The target is the enhanced intracellular survival protein domain-containing protein of Azospirillum thermophilum, possibly just one domain of it.

Target sequence: MLRIVDVRRALAVRGYPRDLSGRLVIAVTDPLLAHNTGRFAVEVTNGCAGIGKVGDEEPAGLTLGIASLASLYSGHTGVLRLQQTGLLHGEPASITLAARLFHNGYPWMTDRF

Starting minibinder sequence: SNEEEREFDELLEKYTVVLVKSGKLSKEELREKYKEFEKLFNEFKKKFPGDSKRVRSYIEDLDEIEELFKELL

In silico complex, binder last:
Amino acid sequence: MLRIVDVRRALAVRGYPRDLSGRLVIAVTDPLLAHNTGRFAVEVTNGCAGIGKVGDEEPAGLTLGIASLASLYSGHTGVLRLQQTGLLHGEPASITLAARLFHNGYPWMTDRF
Amino acid sequence: SNEEEREFDELLEKYTVVLVKSGKLSKEELREKYKEFEKLFNEFKKKFPGDSKRVRSYIEDLDEIEELFKELL
């Protein structure tokens, strides 16, 4: 089982689809590691992500716990399955963007080839 | 190519919205959306036969959508 020890760094080093641009704010709860709890803005351009921690002034598009984020990050469980089982909540547009960002083919690298 | 990615994105977006809102749809409406999805997914698989890692990942994500439809019906 994957354990994310630093959400910002994990999201930043991951690869994303090259032809996708978007901004997704993810509210993460980690009851063990306080620095992982918060709102993380994921700004994707050309396969790379800039990650910043943001405050309450910006609404979160997705909300999930750290274990669910680890499943999504690794490609173990899809966004729609997490949403169906109540482990992820979000607006339809945010869920759709997350499905594109975290689909099974891109867990680790920006443009591996 | 951009063509398979664009068509994947269109399918993903449309049917993600359907599944997210599925609790507000009748079983008949879900069956109609499922039949529509299945036709388009089969056409996608024929057009892009899945010989690259990227196309295989698209098919895997669309397979998940198909499985979620089947579970609701």

All structures and binding changes described here are predictions of a computational model, not experimental observations.

## Mutant 1: T16I

T16I replaces a threonine in helix 1 of the starting binder, which has no reliable placement on the target and hence no assignable contacts. The mutant ranks higher and becomes the parent sequence, the basis for further mutations until another outranks it. I16 lies against target L80, I95 and T96. Exchanging a hydroxyl for an ethyl group probably gives the helix an anchor in this largely nonpolar patch.

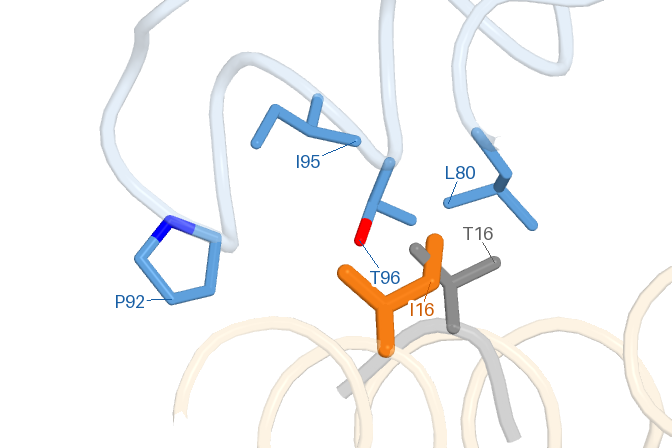
T16I, with the old side chain in gray, the new one in orange and target L80, P92, I95 and T96 in blue. These views use one predicted model apiece and draw its polar contacts as dashes; the text counts only contacts that most of the models share.

## Mutant 2: S57Y and D61A

In helix 3, S57Y replaces a serine that grazes target H103, and D61A removes an aspartate hydrogen-bonded to that histidine. The rank is essentially unchanged, so the parent sequence stays. Y57 rests against target H103 and Y106, while A61 touches H103 and forms a backbone hydrogen bond with it. Either both mutations matter little or their effects cancel.

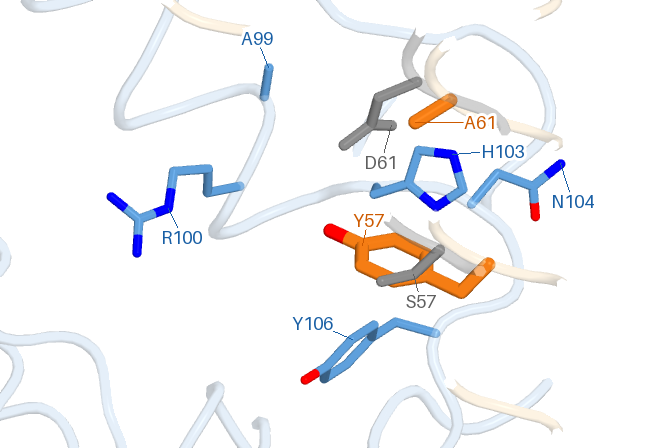
S57Y and D61A beside target A99, R100, H103, N104 and Y106.

## Mutant 3: L19Q and I65R

L19Q changes a helix 1 leucine that has a backbone hydrogen bond with target Q84, and I65R changes a helix 3 isoleucine that touches target L80. This pair ranks far lower, and the binder can no longer be placed with confidence. Putting a charge against the nonpolar L80 is a plausible cause, although L19Q may share the blame.

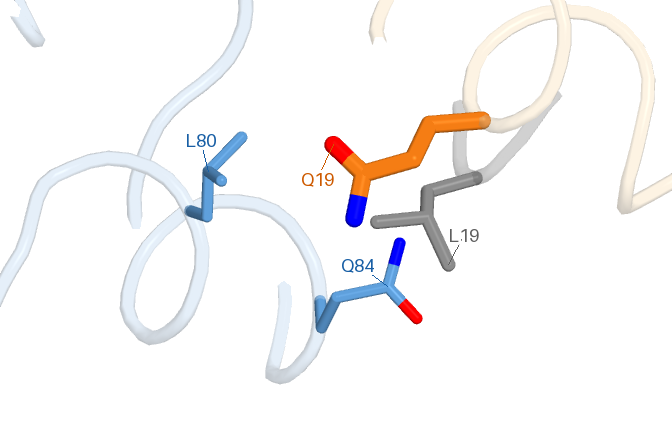
L19Q near target L80 and Q84, with the mutant superimposed on the earlier design's pose.

## Mutant 4: D9L and L68F

Binder D9 forms a salt bridge with target R100, and binder L68 sits against target L80 and Q84. With D9L and L68F, the design ranks far lower and has no dependable binding mode. Leucine cannot pair with the arginine's charge, and a rigid phenyl ring may not fit where L68 did. Either could account for the result.

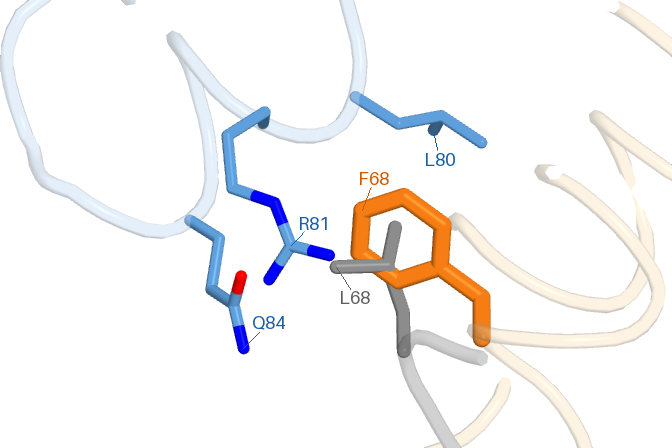
L68F beside target L80, R81 and Q84.

## Mutant 5: D61L

D61L alone replaces the aspartate that touches and hydrogen-bonds to target H103. It ranks far higher and is carried forward. L61 contacts target A99 as well as H103, and binder L19 and L68 gain contacts with target Q84 and R81, respectively. The site appears to reward nonpolar coverage more than a hydrogen bond from a carboxylate, which is costly to strip of water. The earlier alanine does not reach A99.

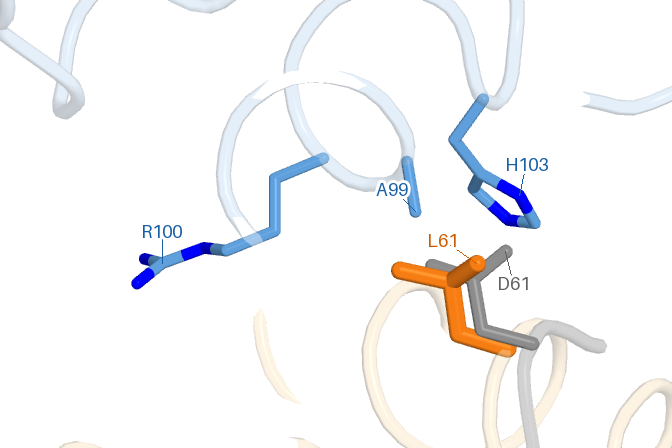
D61L beside target A99, R100 and H103.

## Mutant 6: V17A and E60D

Two side chains are shortened: V17A against target P92, and E60D at the fringe of target H103 and N104. The combination ranks higher, and both mutations join the parent sequence. A17 still meets P92, D60 only brushes H103, and the contacts just gained by binder L19 and L68 disappear. These changes offer no clear explanation for the improvement.

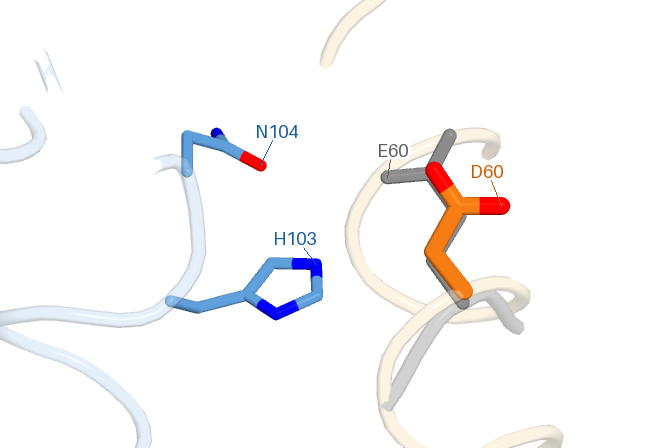
E60D near target H103 and N104.

## Mutant 7: K21Y

K21Y replaces a helix 1 lysine that has no consistent partner on the target. The mutant ranks level with the parent sequence and is not kept. Y21 hydrogen-bonds to target E91 and leans on P92, and binder L68 regains target R81. Contacts at the rim may add little because water competes for them.

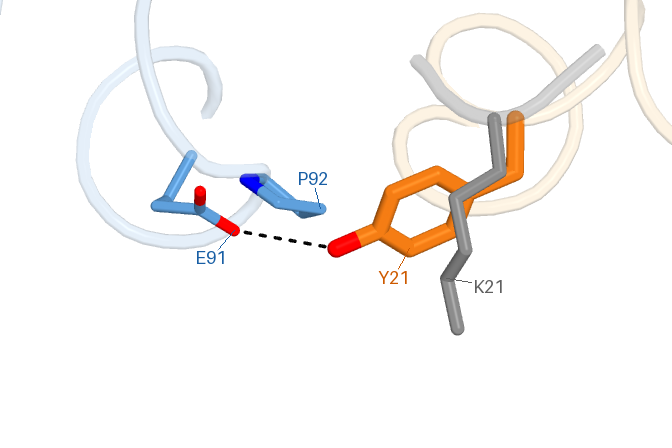
K21Y beside target E91 and P92.

## Mutant 8: L19M and L61P

L19M alters the residue with a backbone hydrogen bond to target Q84, while L61P replaces the leucine covering target A99 and H103. Together they rank far lower. M19 keeps its bond and reaches target L80, but P61 loses A99, and binder E64 leaves L80. Proline is the likelier culprit, since it is shorter than leucine and lacks the amide hydrogen needed within a helix.

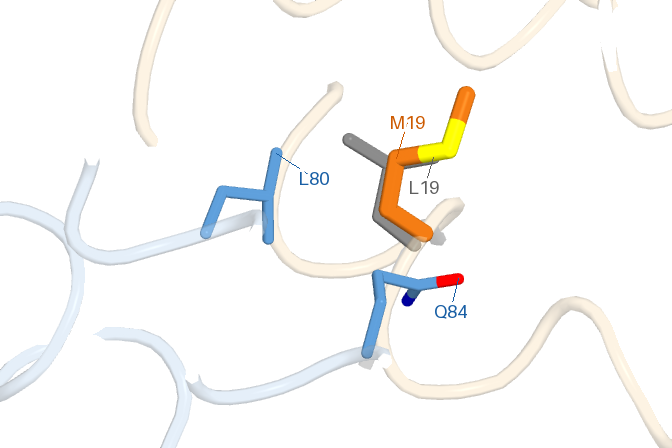
L19M beside target L80 and Q84.

## Mutant 9: A17L and S57T

A17L enlarges the alanine on target P92, and S57T adds a methyl to a serine that has a backbone hydrogen bond with target H103. The result ranks lower. L17 retains P92, but binder V20 loses it, and T57 touches H103 without the bond. Binder L19 regains its packing against target Q84. Crowding around P92, or threonine's modest helix propensity, could explain the decline.

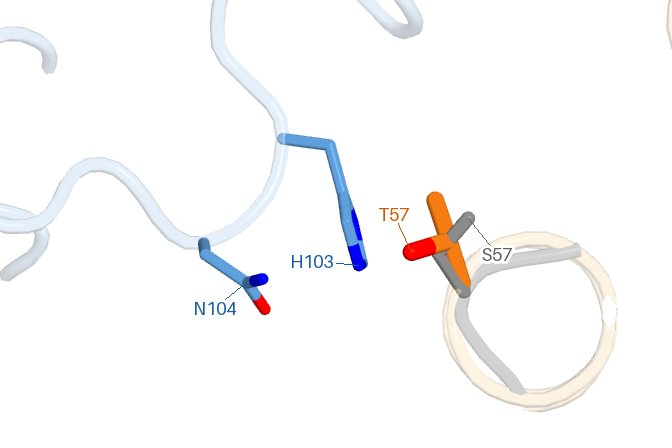
S57T beside target H103 and N104.

## Mutant 10: E5I and L19F

E5I removes a glutamate that pairs with target R100 but also lies near the like-charged target D19. L19F puts a ring at the position with a backbone hydrogen bond to target Q84. This mutant ranks lower. I5 touches D19, and F19 keeps the bond while lying against Q84. Binder S22 gains a hydrogen bond to Q84, but binder L68 and V20 lose target Q84 and Q83, respectively. The lost salt bridge and displaced neighbors may outweigh the relief from repulsion.

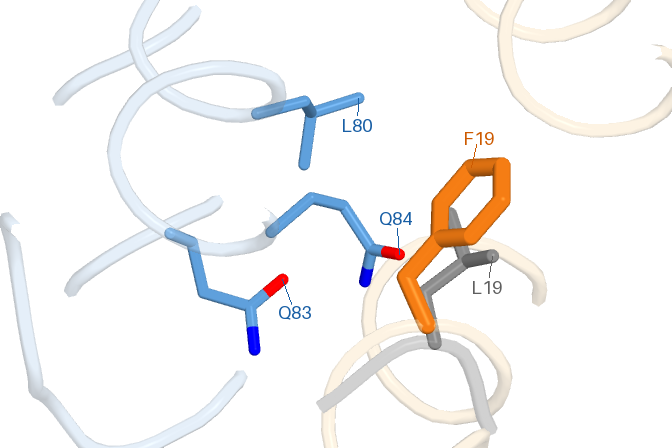
L19F beside target L80, Q83 and Q84.

## Mutant 11: F48Y

F48Y adds a hydroxyl to a binder loop residue with no stable target contact. The rank hardly moves, and the mutation is left behind. Y48 also stays off the interface, which probably explains the indifference, although binder D60 now settles against target H103.

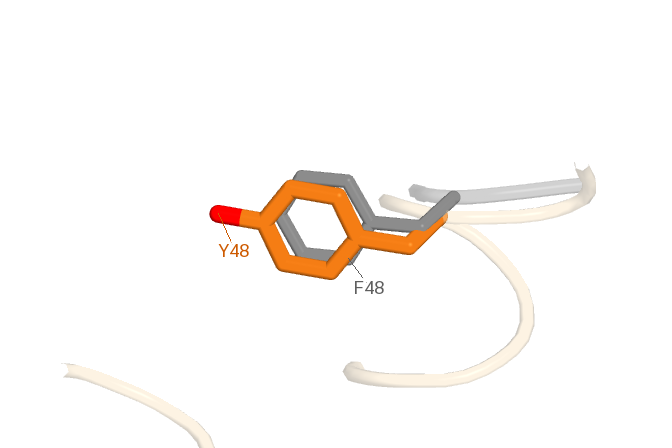
F48Y, with no target residue near enough to be drawn.

## Mutant 12: E13R and I16F

E13R reverses a charge that skims target T96, and I16F enlarges the residue seated on target L80, I95 and T96. The design ranks far lower. R13 finds no steady partner, while F16 gives up T96 and spreads to target Q83 and P92. Binder L12 loses target R100, and binder A17 loses P92. The ring may be shifting helix 1, though the charge reversal could also contribute.

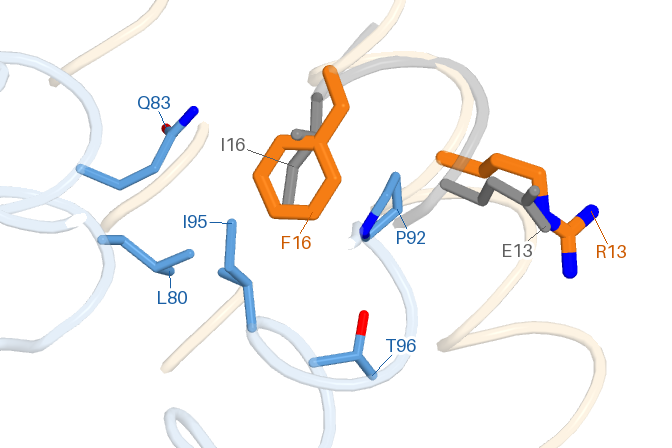
I16F and E13R near target L80, Q83, P92, I95 and T96, with the old binder superimposed on the new pose.

## Mutant 13: I16Q and R54V

I16Q makes the residue on target L80, I95 and T96 polar, and R54V removes a helix 3 salt bridge to target D19. These mutations rank far lower than the parent sequence. Q16 hydrogen-bonds to target Q83 and the L80 backbone but abandons I95 and T96, and binder A17 and V20 lose target P92. V54 merely touches D19. The new hydrogen bonds apparently cannot repay the loss of nonpolar packing and an ion pair.

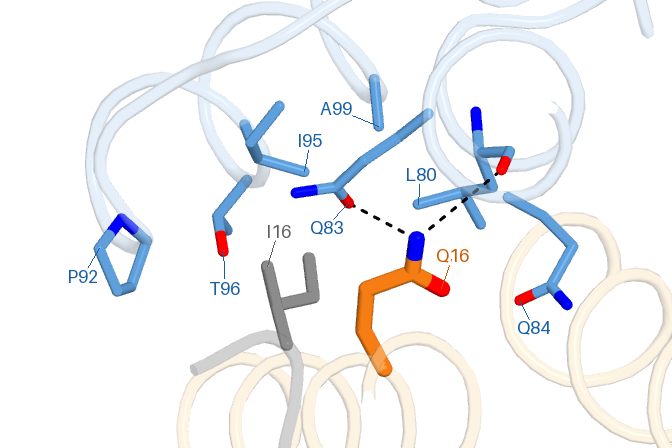
I16Q among target L80, Q83, Q84, P92, I95, T96 and A99.

## Mutant 14: F44L and S57M

F44L changes a helix 2 residue without regular target contact, and S57M replaces the serine with a backbone hydrogen bond to target H103. The mutant ranks higher and becomes the parent sequence. M57 lies across target R100 and H103, while L44 remains off the interface. Binder E13 gains target A93 and T96, and binder I16 gains P92, as binder F8 and L12 leave R100. Flexible methionine plausibly suits the arginine's stem and the histidine ring, but L44 might help by adjusting the helical bundle.

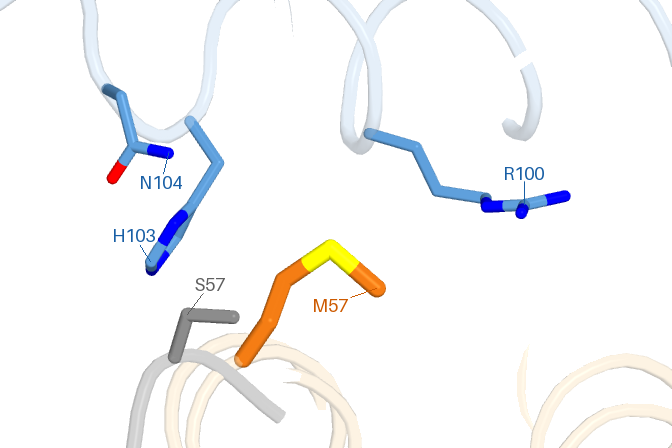
S57M beside target R100, H103 and N104.

## Mutant 15: K21Y and L40E

K21Y returns alongside L40E in helix 2, and neither original residue engages the target consistently. There is no appreciable change in rank, and neither is adopted. Y21 again reaches target E91 and P92, binder V20 picks up P92, and E40 has no steady contact. The extra rim interactions again seem dispensable.

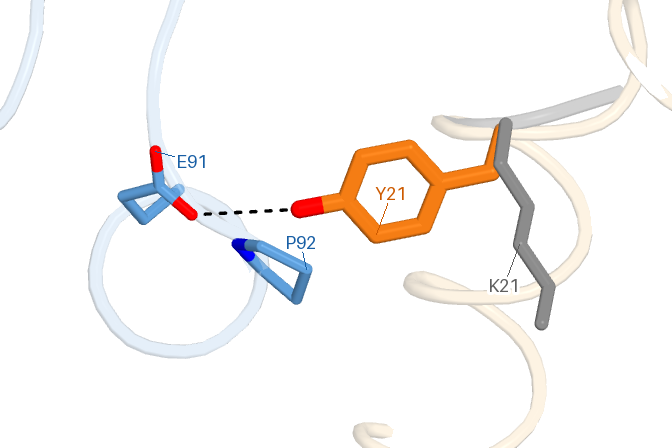
K21Y next to target E91 and P92.

## Mutant 16: E13L

E13L replaces a glutamate that now rests on target P92, A93 and T96. The two sequences rank about equally, so E13 stays. L13 keeps P92 and A93 but not T96, suggesting that the glutamate's charge is not essential here.

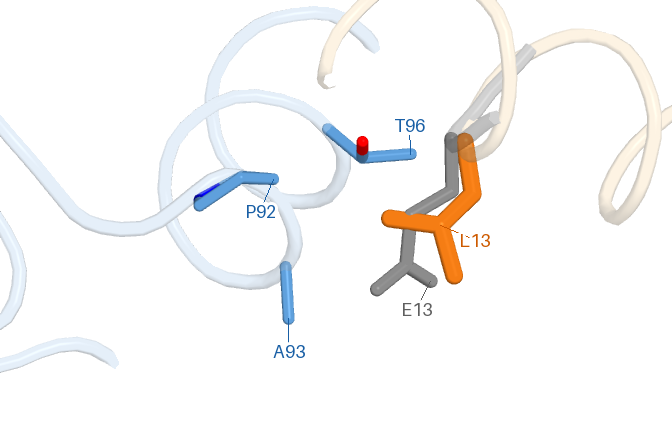
E13L beside target P92, A93 and T96.

## Mutant 17: L12Q and V20M

Binder L12 touches target T96, and binder V20 touches target Q83. Introducing L12Q and V20M gives a design that ranks far lower. Q12 trades T96 for a hydrogen bond to target R100, and M20 extends over target Q83, E91, P92 and I95. Meanwhile binder I16, L19 and M57 lose their packing against target P92, Q84 and R100, respectively. Each new side chain may be gaining contacts at the expense of better-placed neighbors.

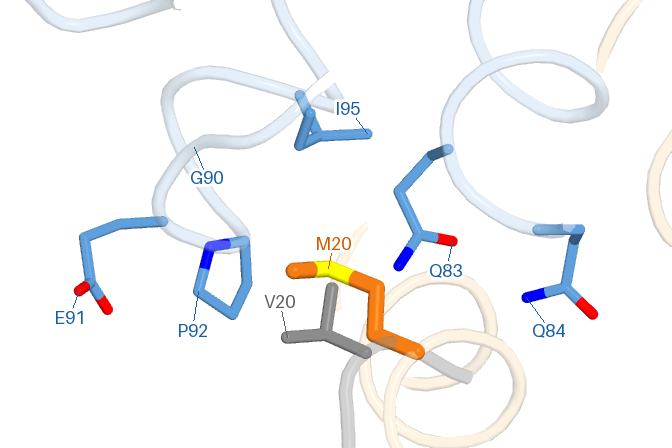
V20M among target Q83, Q84, G90, E91, P92 and I95.

## Mutant 18: I16A and L68D

I16A trims the residue covering target L80, P92, I95 and T96, and L68D puts a charge where leucine meets target L80 and Q84. The pair ranks far lower. A16 only grazes T96. D68 keeps Q84 and forms a salt bridge with target R81 but leaves L80, which binder L61 now touches. Both mutations withdraw hydrocarbon from L80, and an exposed ion pair is probably poor compensation.

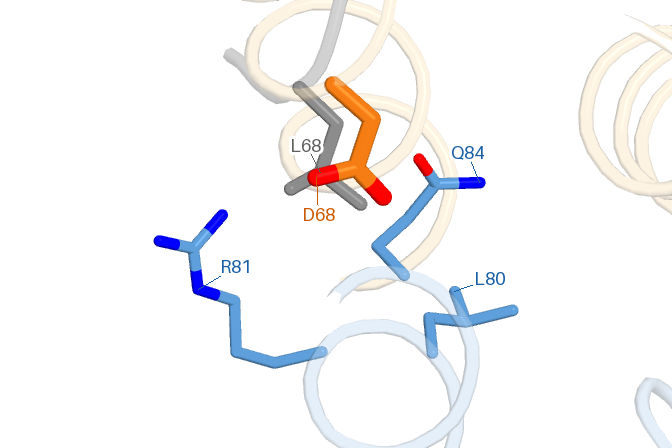
L68D beside target L80, R81 and Q84.

## Mutant 19: I16Y

I16Y is a single mutation of the isoleucine on target L80, P92, I95 and T96. It ranks far lower. Y16 keeps most of these partners but exchanges P92 for target A99. Binder L19 shifts its packing from target Q84 to L80, and binder Y58 loses both its hydrogen bond and its packing with target R100. As with phenylalanine, the ring seems too bulky to fit without disturbing other contacts.

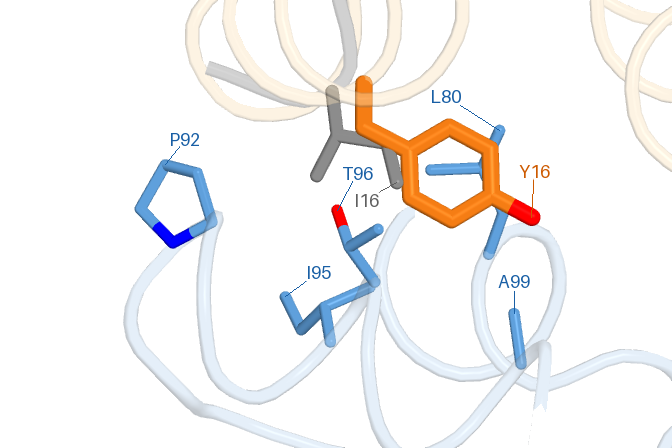
I16Y among target L80, P92, I95, T96 and A99.

## What the target wants

The best design is mutant 14, which carries T16I, V17A, F44L, S57M, E60D and D61L. It ranks far higher than the starting sequence and has a confidently predicted interface formed by helices 1 and 3.

Final sequence: SNEEEREFDELLEKYIAVLVKSGKLSKEELREKYKEFEKLFNELKKKFPGDSKRVRMYIDLLDEIEELFKELL

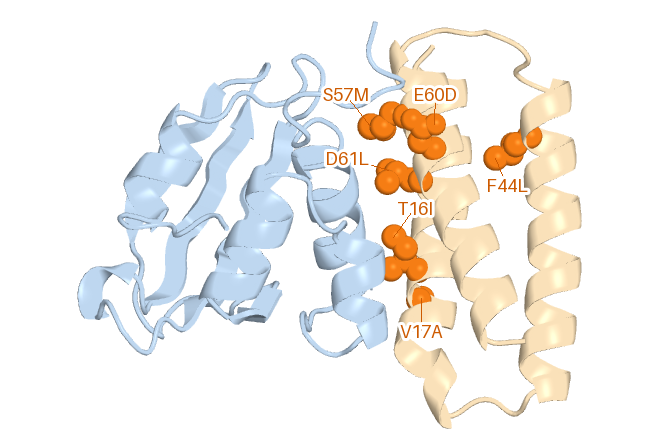
The final complex, with the target in pale blue, the binder in pale orange and the side chains that differ from the start as orange spheres.

The predictions favor two medium-sized aliphatic anchors, each supported by a single mutation: isoleucine at binder position 16, on target L80, P92, I95 and T96, and leucine at position 61, on target A99, R100 and H103. Evidence from paired mutations is less certain, but supports keeping binder L12, L19, V20, I65 and L68, with a small residue at 17 and methionine at 57.

Complementary charges surround this nonpolar center in the model. Binder E5 and D9 pair with target R100, binder R54 with target D19, and binder E71 with target R81, while binder Y58 and D60 hydrogen-bond to target R100 and H103, respectively. None of these is tested alone.

The predictions disfavor tyrosine at 16 and, in paired mutants, phenylalanine, glutamine or alanine there, proline at 61, and charges at 65 or 68. Extra contacts at position 21 bring no predicted benefit. Overall, they favor side chains that fit the nonpolar patches without displacing their neighbors.